Interviewer: Which surface of the target does the binder cover?

Designer: A mostly helical face of a TadE/TadG family type IV pilus assembly protein from Polymorphobacter sp., running from a long hydrophobic stretch to a polar patch and a neighbouring loop. The complexes are modelled, and every binding outcome is a prediction drawn from them.

Interviewer: The target sequence is: MRRDRGGSAAVEMALLLPLMSMMICGTMQYGVLMFTYNSMLNTARNGARALAVGSASESDVVTTAKANLPGWVAAADWTITPEDTTTTGTNQVVTEISVKSEKATILPLIPMPETLDVRVVMLKEA

The starting binder, with 77 residues and two helices, is: RIRIRRRIRRARKILKILKKILKKMIKAMKKFLKKMKENAKGWSPEERKDQEEDIEKNEERIEIFEELLELIEELLD

This is the structural model for those sequences.
């Protein structure tokens, strides 16, 4: 099938392909961002839970989080800050995860904040 | 006319790059989702509920990306 005559089919493809490509890129960038953010929340939630039930130390949380976070971001680029504040009488555990958006982005087509940050706070159960 | 063909060729080249990236992303997403499911077995009932919600959201994102892959393959045809 040939469409190199300069007819309406060639004009249609010239308009459609760039528009569809932009749509696909935007959807991919948004999906990667949301997946990465959801993965950060899931990992932080799991880390805070492990601290809350006393099944893991702060260093165990960092190690486990880096092993579980998405592999398209280098492990060194994650900043993972677990904190057990129950020793200060607040009865809270916190896990904070952050990464520079440029390290988590493959397609920088959508404006994004400079960093992606999540912070999960839980009450210690016992 | 030559400009139109050049734009189509550029768009198809971009779509091929997106196809490669998308395949890598879907693979990474499935790997993470599999790990999420394995980890859910060892967690408290409350954490399991949160895990199930996150798993469902990520399954939906993977489905969207697989649909995008199919669309790219149709556009490249």

I'll use position numbers for the binder and names like M28 for target residues. Take F to Q at position 65, in the second helix, where the ring lies against M28, G31 and V32. Is binding lost?

Designer: No, it's predicted to be preserved. Glutamine hydrogen-bonds to the T27 backbone, perhaps offsetting the lost packing. Only improvements carry forward, so phenylalanine stays.

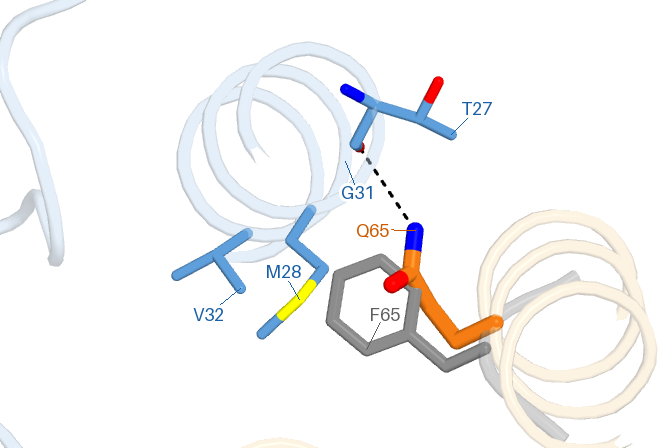
F to Q at position 65 near T27, M28, G31 and V32, with the old side chain gray, the new orange and target residues blue. The close-ups each come from a single predicted structure, whose polar contacts are dashed; the text goes by what most predictions agree on, which may be fewer bonds.

Interviewer: Consider R to A at position 1, without steady target contact, plus L to F at position 22, which meets M28 from the first helix. Would this variant outcompete the start?

Designer: No, it's predicted to lose. Phenylalanine still touches M28 and may crowd it, though the mutations' effects aren't separated.

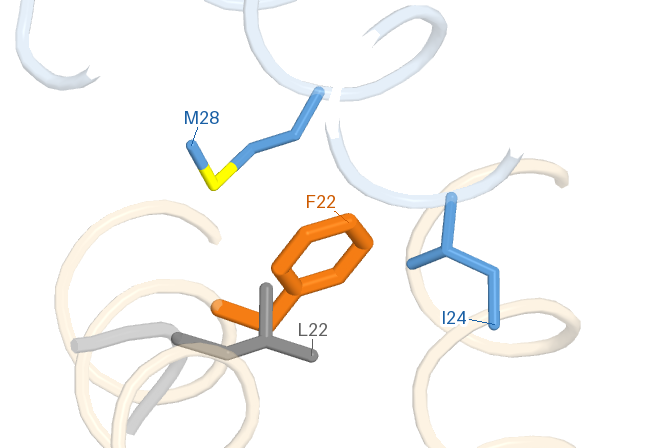
L to F at position 22, near I24 and M28.

Interviewer: Is the interaction reinforced by R to Y at position 5, a first-helix site lacking steady contact?

Designer: No, it's predicted to be left as is. Tyrosine finds no lasting partner either.

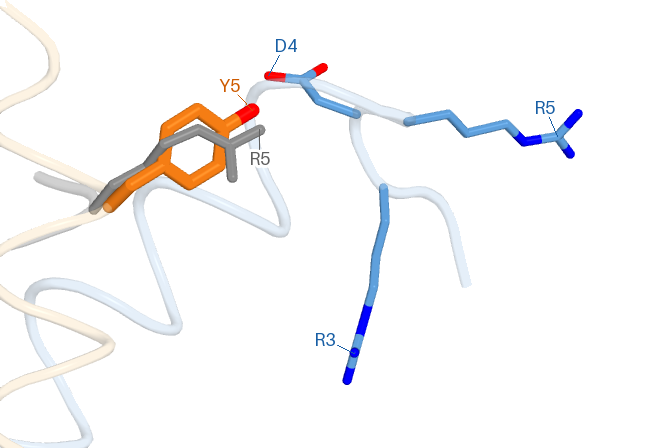
R to Y at position 5, with the target's R3, D4 and R5.

Interviewer: Would L to F at position 68, against T27 in the second helix, make it bind less well?

Designer: Yes, less well in the predictions. The variant can't be placed reliably, so contacts offer no explanation.

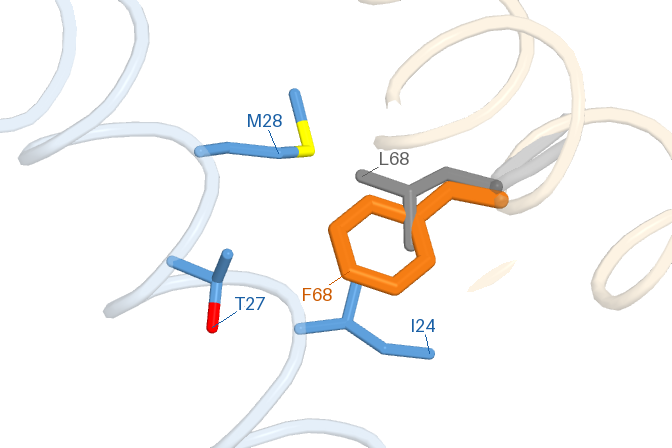
L to F at position 68, near I24, T27 and M28.

Interviewer: Is binding lost with A to E at position 28, where the first helix touches W72?

Designer: No, predicted binding is gained, and this becomes the best design so far. Glutamate also rests on W72. Its longer chain may cover the ring better, but no new partner explains the gain.

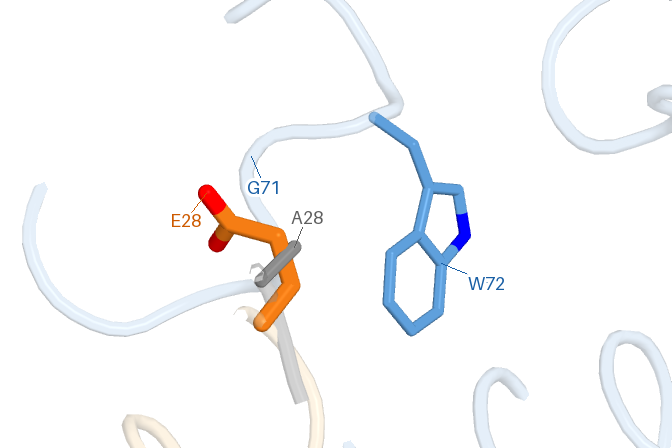
A to E at position 28, near G71 and W72.

Interviewer: Would F to Y at position 65, over M28, G31 and V32, outcompete that design?

Designer: No, it's expected to lose. Tyrosine touches G31 and hydrogen-bonds to the T27, G31 and V32 backbone, while position 25 loses W72 and position 61 loses M34. Accommodating the hydroxyl may shift the binder.

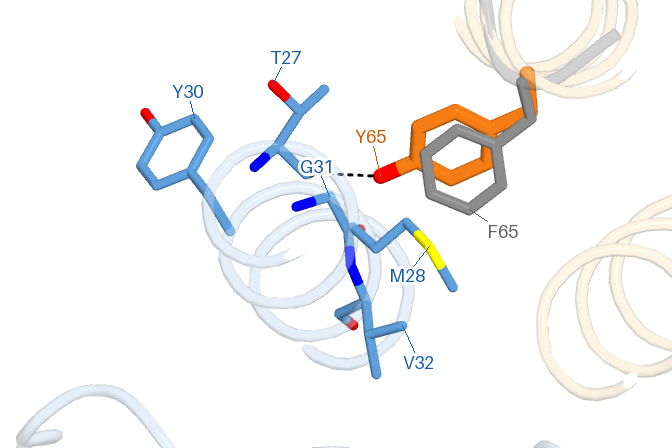
F to Y at position 65, near T27, M28, G31 and V32.

Interviewer: Position 32, in the first helix, contacts F35, S39, N42 and N68. Does F to R there reinforce the interaction?

Designer: No, predicted binding stays about level. Arginine keeps contact with F35, S39 and N68, and hydrogen-bonds to N42, T43 and the S39 and N68 backbone. The cost of burying its charge may cancel those gains.

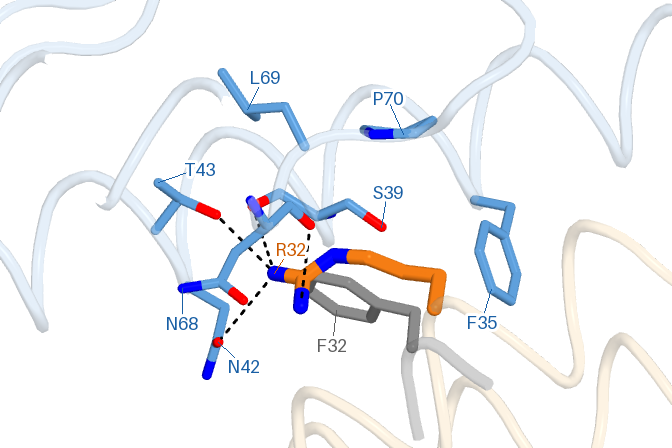
F to R at position 32, near F35, S39, N42, T43 and N68.

Interviewer: With glutamate now at position 28, would L to F at position 68, beside T27, bind less well?

Designer: Yes, it's modelled to bind less well. The ring touches only T27, as leucine does, suggesting bulk without benefit.

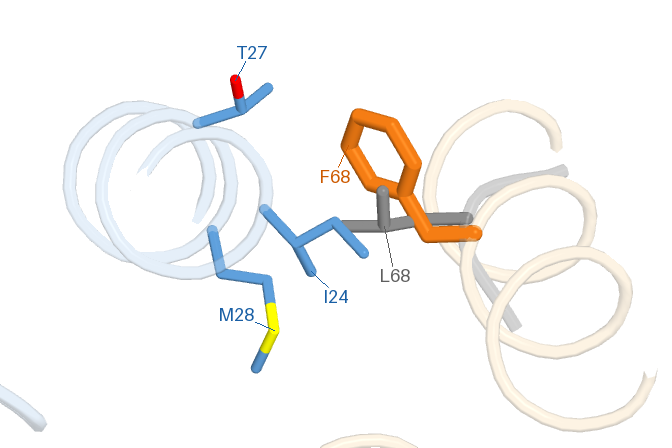
L to F at position 68, beside I24, T27 and M28.

Interviewer: Is binding lost with L to W at position 22, against M28?

Designer: Yes, predicted binding declines sharply. Tryptophan reaches M28 and V32, but positions 18 and 21 lose M28. The large ring probably wedges its neighbours away.

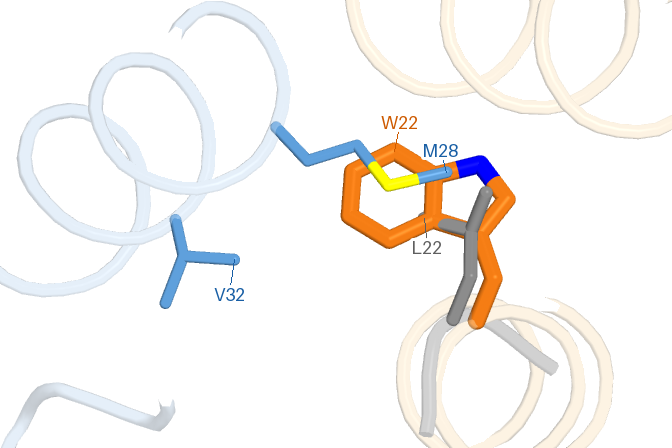
L to W at position 22, near M28 and V32.

Interviewer: Would F to Q at position 32, replacing the ring against F35, S39, N42 and N68, outcompete the best design so far?

Designer: Yes, by a large predicted margin, so it's kept. Glutamine touches F35 and P70 and hydrogen-bonds to the N68 backbone. Aspartate at position 54 gains hydrogen bonds to N38 and N42, although some packing elsewhere goes. A neutral amide may suit this partly polar site better than a ring or a charge.

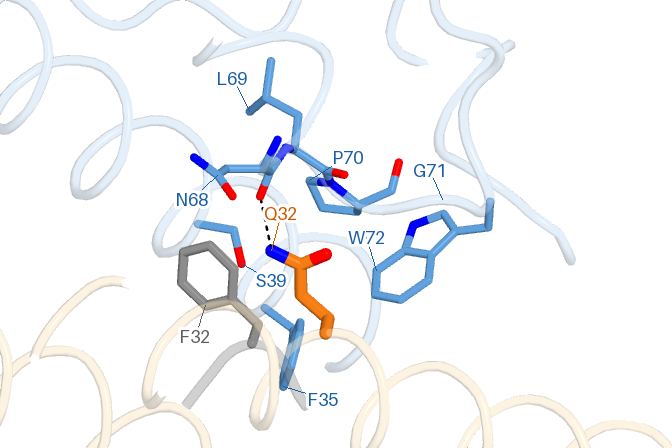
F to Q at position 32, near F35, S39, N68 and P70.

Interviewer: Is the interaction reinforced by I to L at position 64, where the second helix just grazes T27?

Designer: No, little change is predicted. Leucine settles against T27, apparently adding too little to matter.

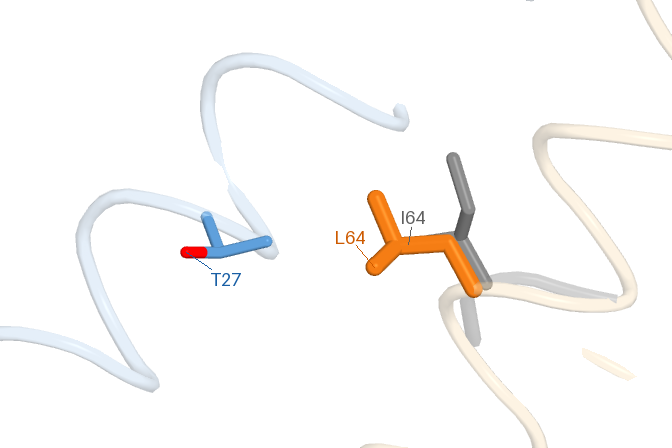
I to L at position 64, near T27.

Interviewer: Pair L to R at position 22, against M28, with K to A at position 35, which hydrogen-bonds to the A67 backbone. Would that bind less well?

Designer: Yes, far less well by prediction. Arginine still meets M28, while alanine loses contact. Charge on a greasy surface, the missing hydrogen bond, or both could be responsible.

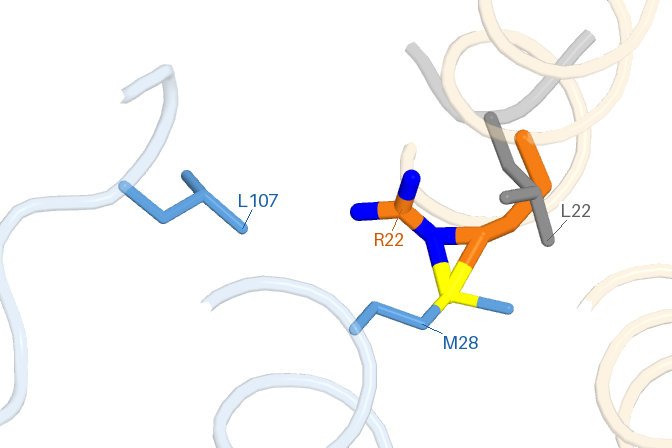
L to R at position 22, near M28 and L107.

Interviewer: Position 51, in the second helix, hydrogen-bonds to N42 and N46. Is binding lost with Q to V there?

Designer: No, it's preserved in the models. Valine only brushes N42 and R45, but new contacts may compensate, including a backbone hydrogen bond between position 42 and R49.

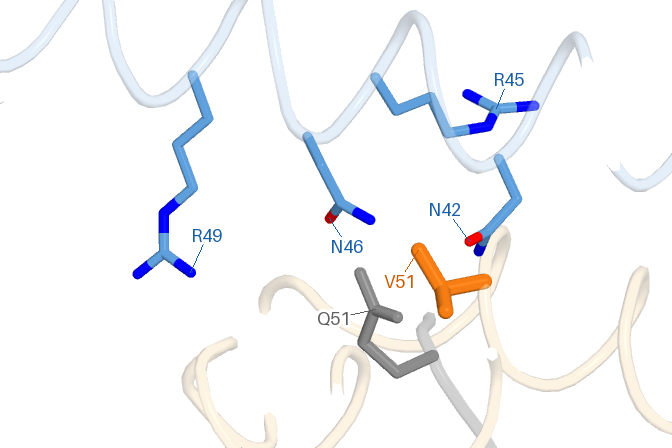
Q to V at position 51, near N42, R45, N46 and R49.

Interviewer: Take M to A at position 29, against F35 and W72, with L to V at position 75, against L17 and M20. Would that outcompete the best design so far?

Designer: No, it's predicted to lose. Alanine keeps both partners, but valine loses L17, and position 65 loses M28. Either shortened side chain could loosen the hydrophobic packing.

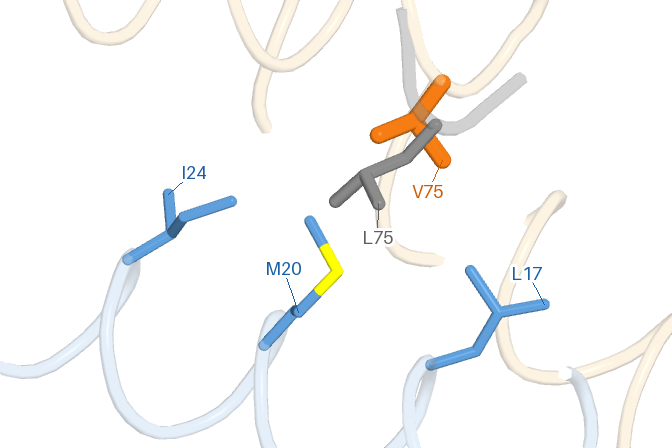
L to V at position 75, near L17, M20 and I24.

Interviewer: Is the interaction reinforced by E to K at position 28, on W72, plus L to S at position 71, on M20 and I24?

Designer: No, it's expected to stay much the same. Lysine keeps W72, serine loses contact, and position 8 gains L17. Length may matter more than charge at position 28, though the mutations could offset each other.

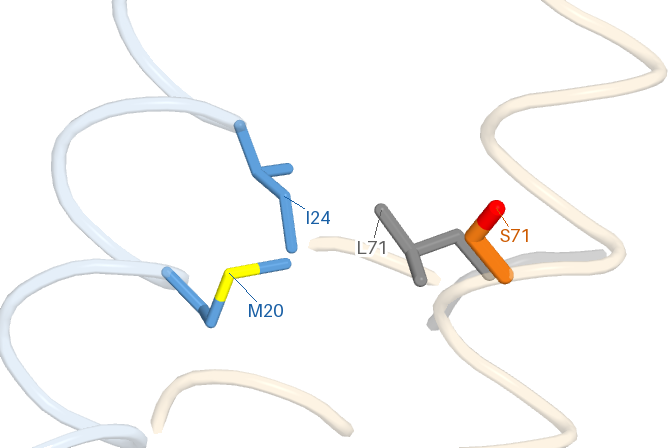
L to S at position 71, near M20 and I24.

Interviewer: Would E to I at position 47, touching R49 early in the second helix, bind less well?

Designer: No, about as well in the predictions. Isoleucine also lies against R49, so charge seems dispensable here.

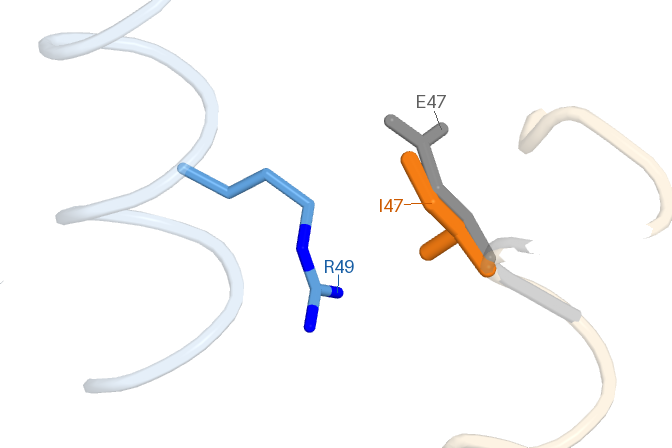
E to I at position 47, near R49.

Interviewer: Is binding lost with L to A at position 22, against M28?

Designer: No, predicted binding holds. Alanine hardly reaches M28, suggesting that leucine's contact contributes little.

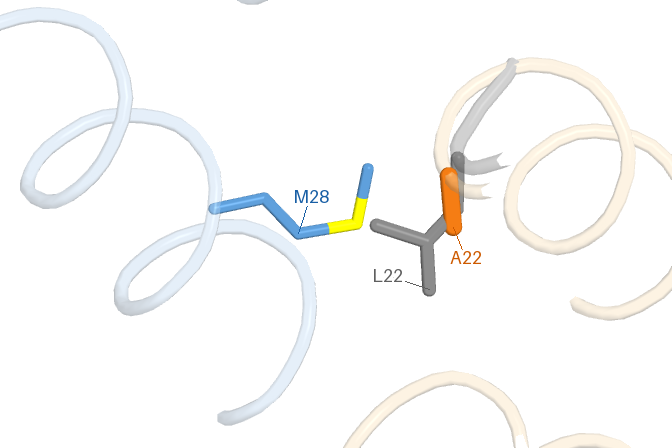
L to A at position 22, near M28.

Interviewer: Combine A to Q at position 11, on L17 in the first helix, with R to I at position 61, on M34 and F35 in the second. Would that outcompete the best design so far?

Designer: Yes, it's predicted to, and both mutations carry forward. Both keep their partners, with glutamine adding P18 and isoleucine adding G31. Broader packing, or removing a charge from a hydrophobic patch, may help, but neither mutation can take sole credit.

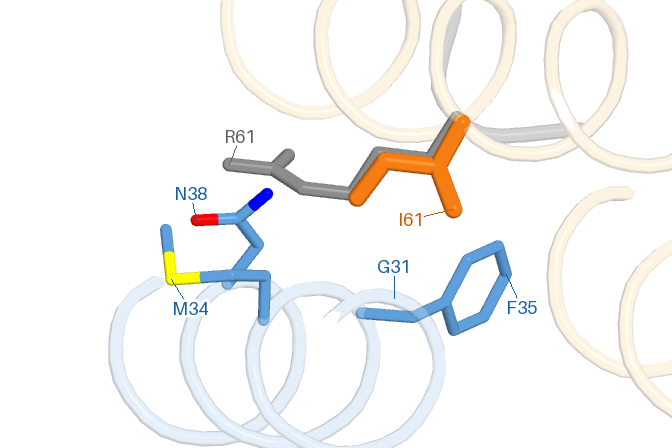
R to I at position 61, near G31, M34, F35 and N38.

Interviewer: In that design, does L to A at position 22, still against M28, reinforce the interaction?

Designer: No, computed binding is left about as is. Alanine maintains contact with M28, so a small side chain seems sufficient. Leucine stays.

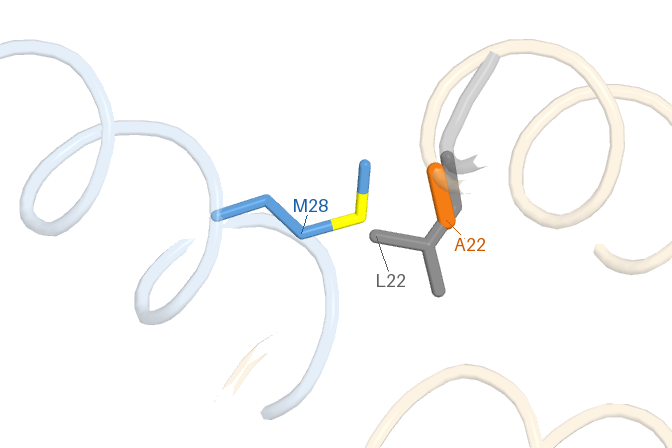
L to A at position 22, beside M28.

Interviewer: Which design is best overall?

Designer: The one combining A to Q at position 11, A to E at position 28, F to Q at position 32 and R to I at position 61. It's predicted to bind far better than the start, with a confidently modelled interface.

Its sequence is: RIRIRRRIRRQRKILKILKKILKKMIKEMKKQLKKMKENAKGWSPEERKDQEEDIEKNEEIIEIFEELLELIEELLD

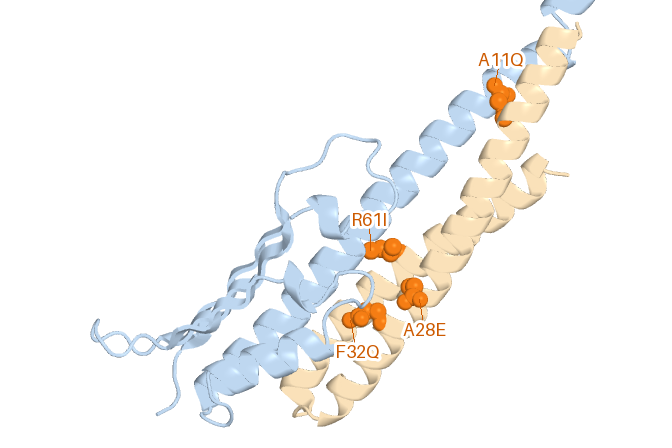
The final complex, with the target pale blue, the binder pale orange and side chains differing from the start as orange spheres.

Interviewer: What does this target want from a binder?

Designer: The predictions favor hydrophobic side chains along the stretch from A10 to F35, supplied by positions including 4, 8, 18, 25, 29, 65, 68, 72 and 75. Isoleucine at position 61 and glutamine at position 11 are favored as a pair. Near the target's loop, they favor neutral glutamine at position 32 and a long side chain such as glutamate at position 28. In the polar patch, aspartate at position 54 pairs with R45 and asparagine at position 58 hydrogen-bonds to N38 and S39, while positions 47 and 51 tolerate nonpolar replacements.

They disfavor tyrosine at position 65, phenylalanine at position 68, and shortening positions 29 and 75 together. At position 22 they favor leucine or alanine over tryptophan, and probably over phenylalanine or arginine too.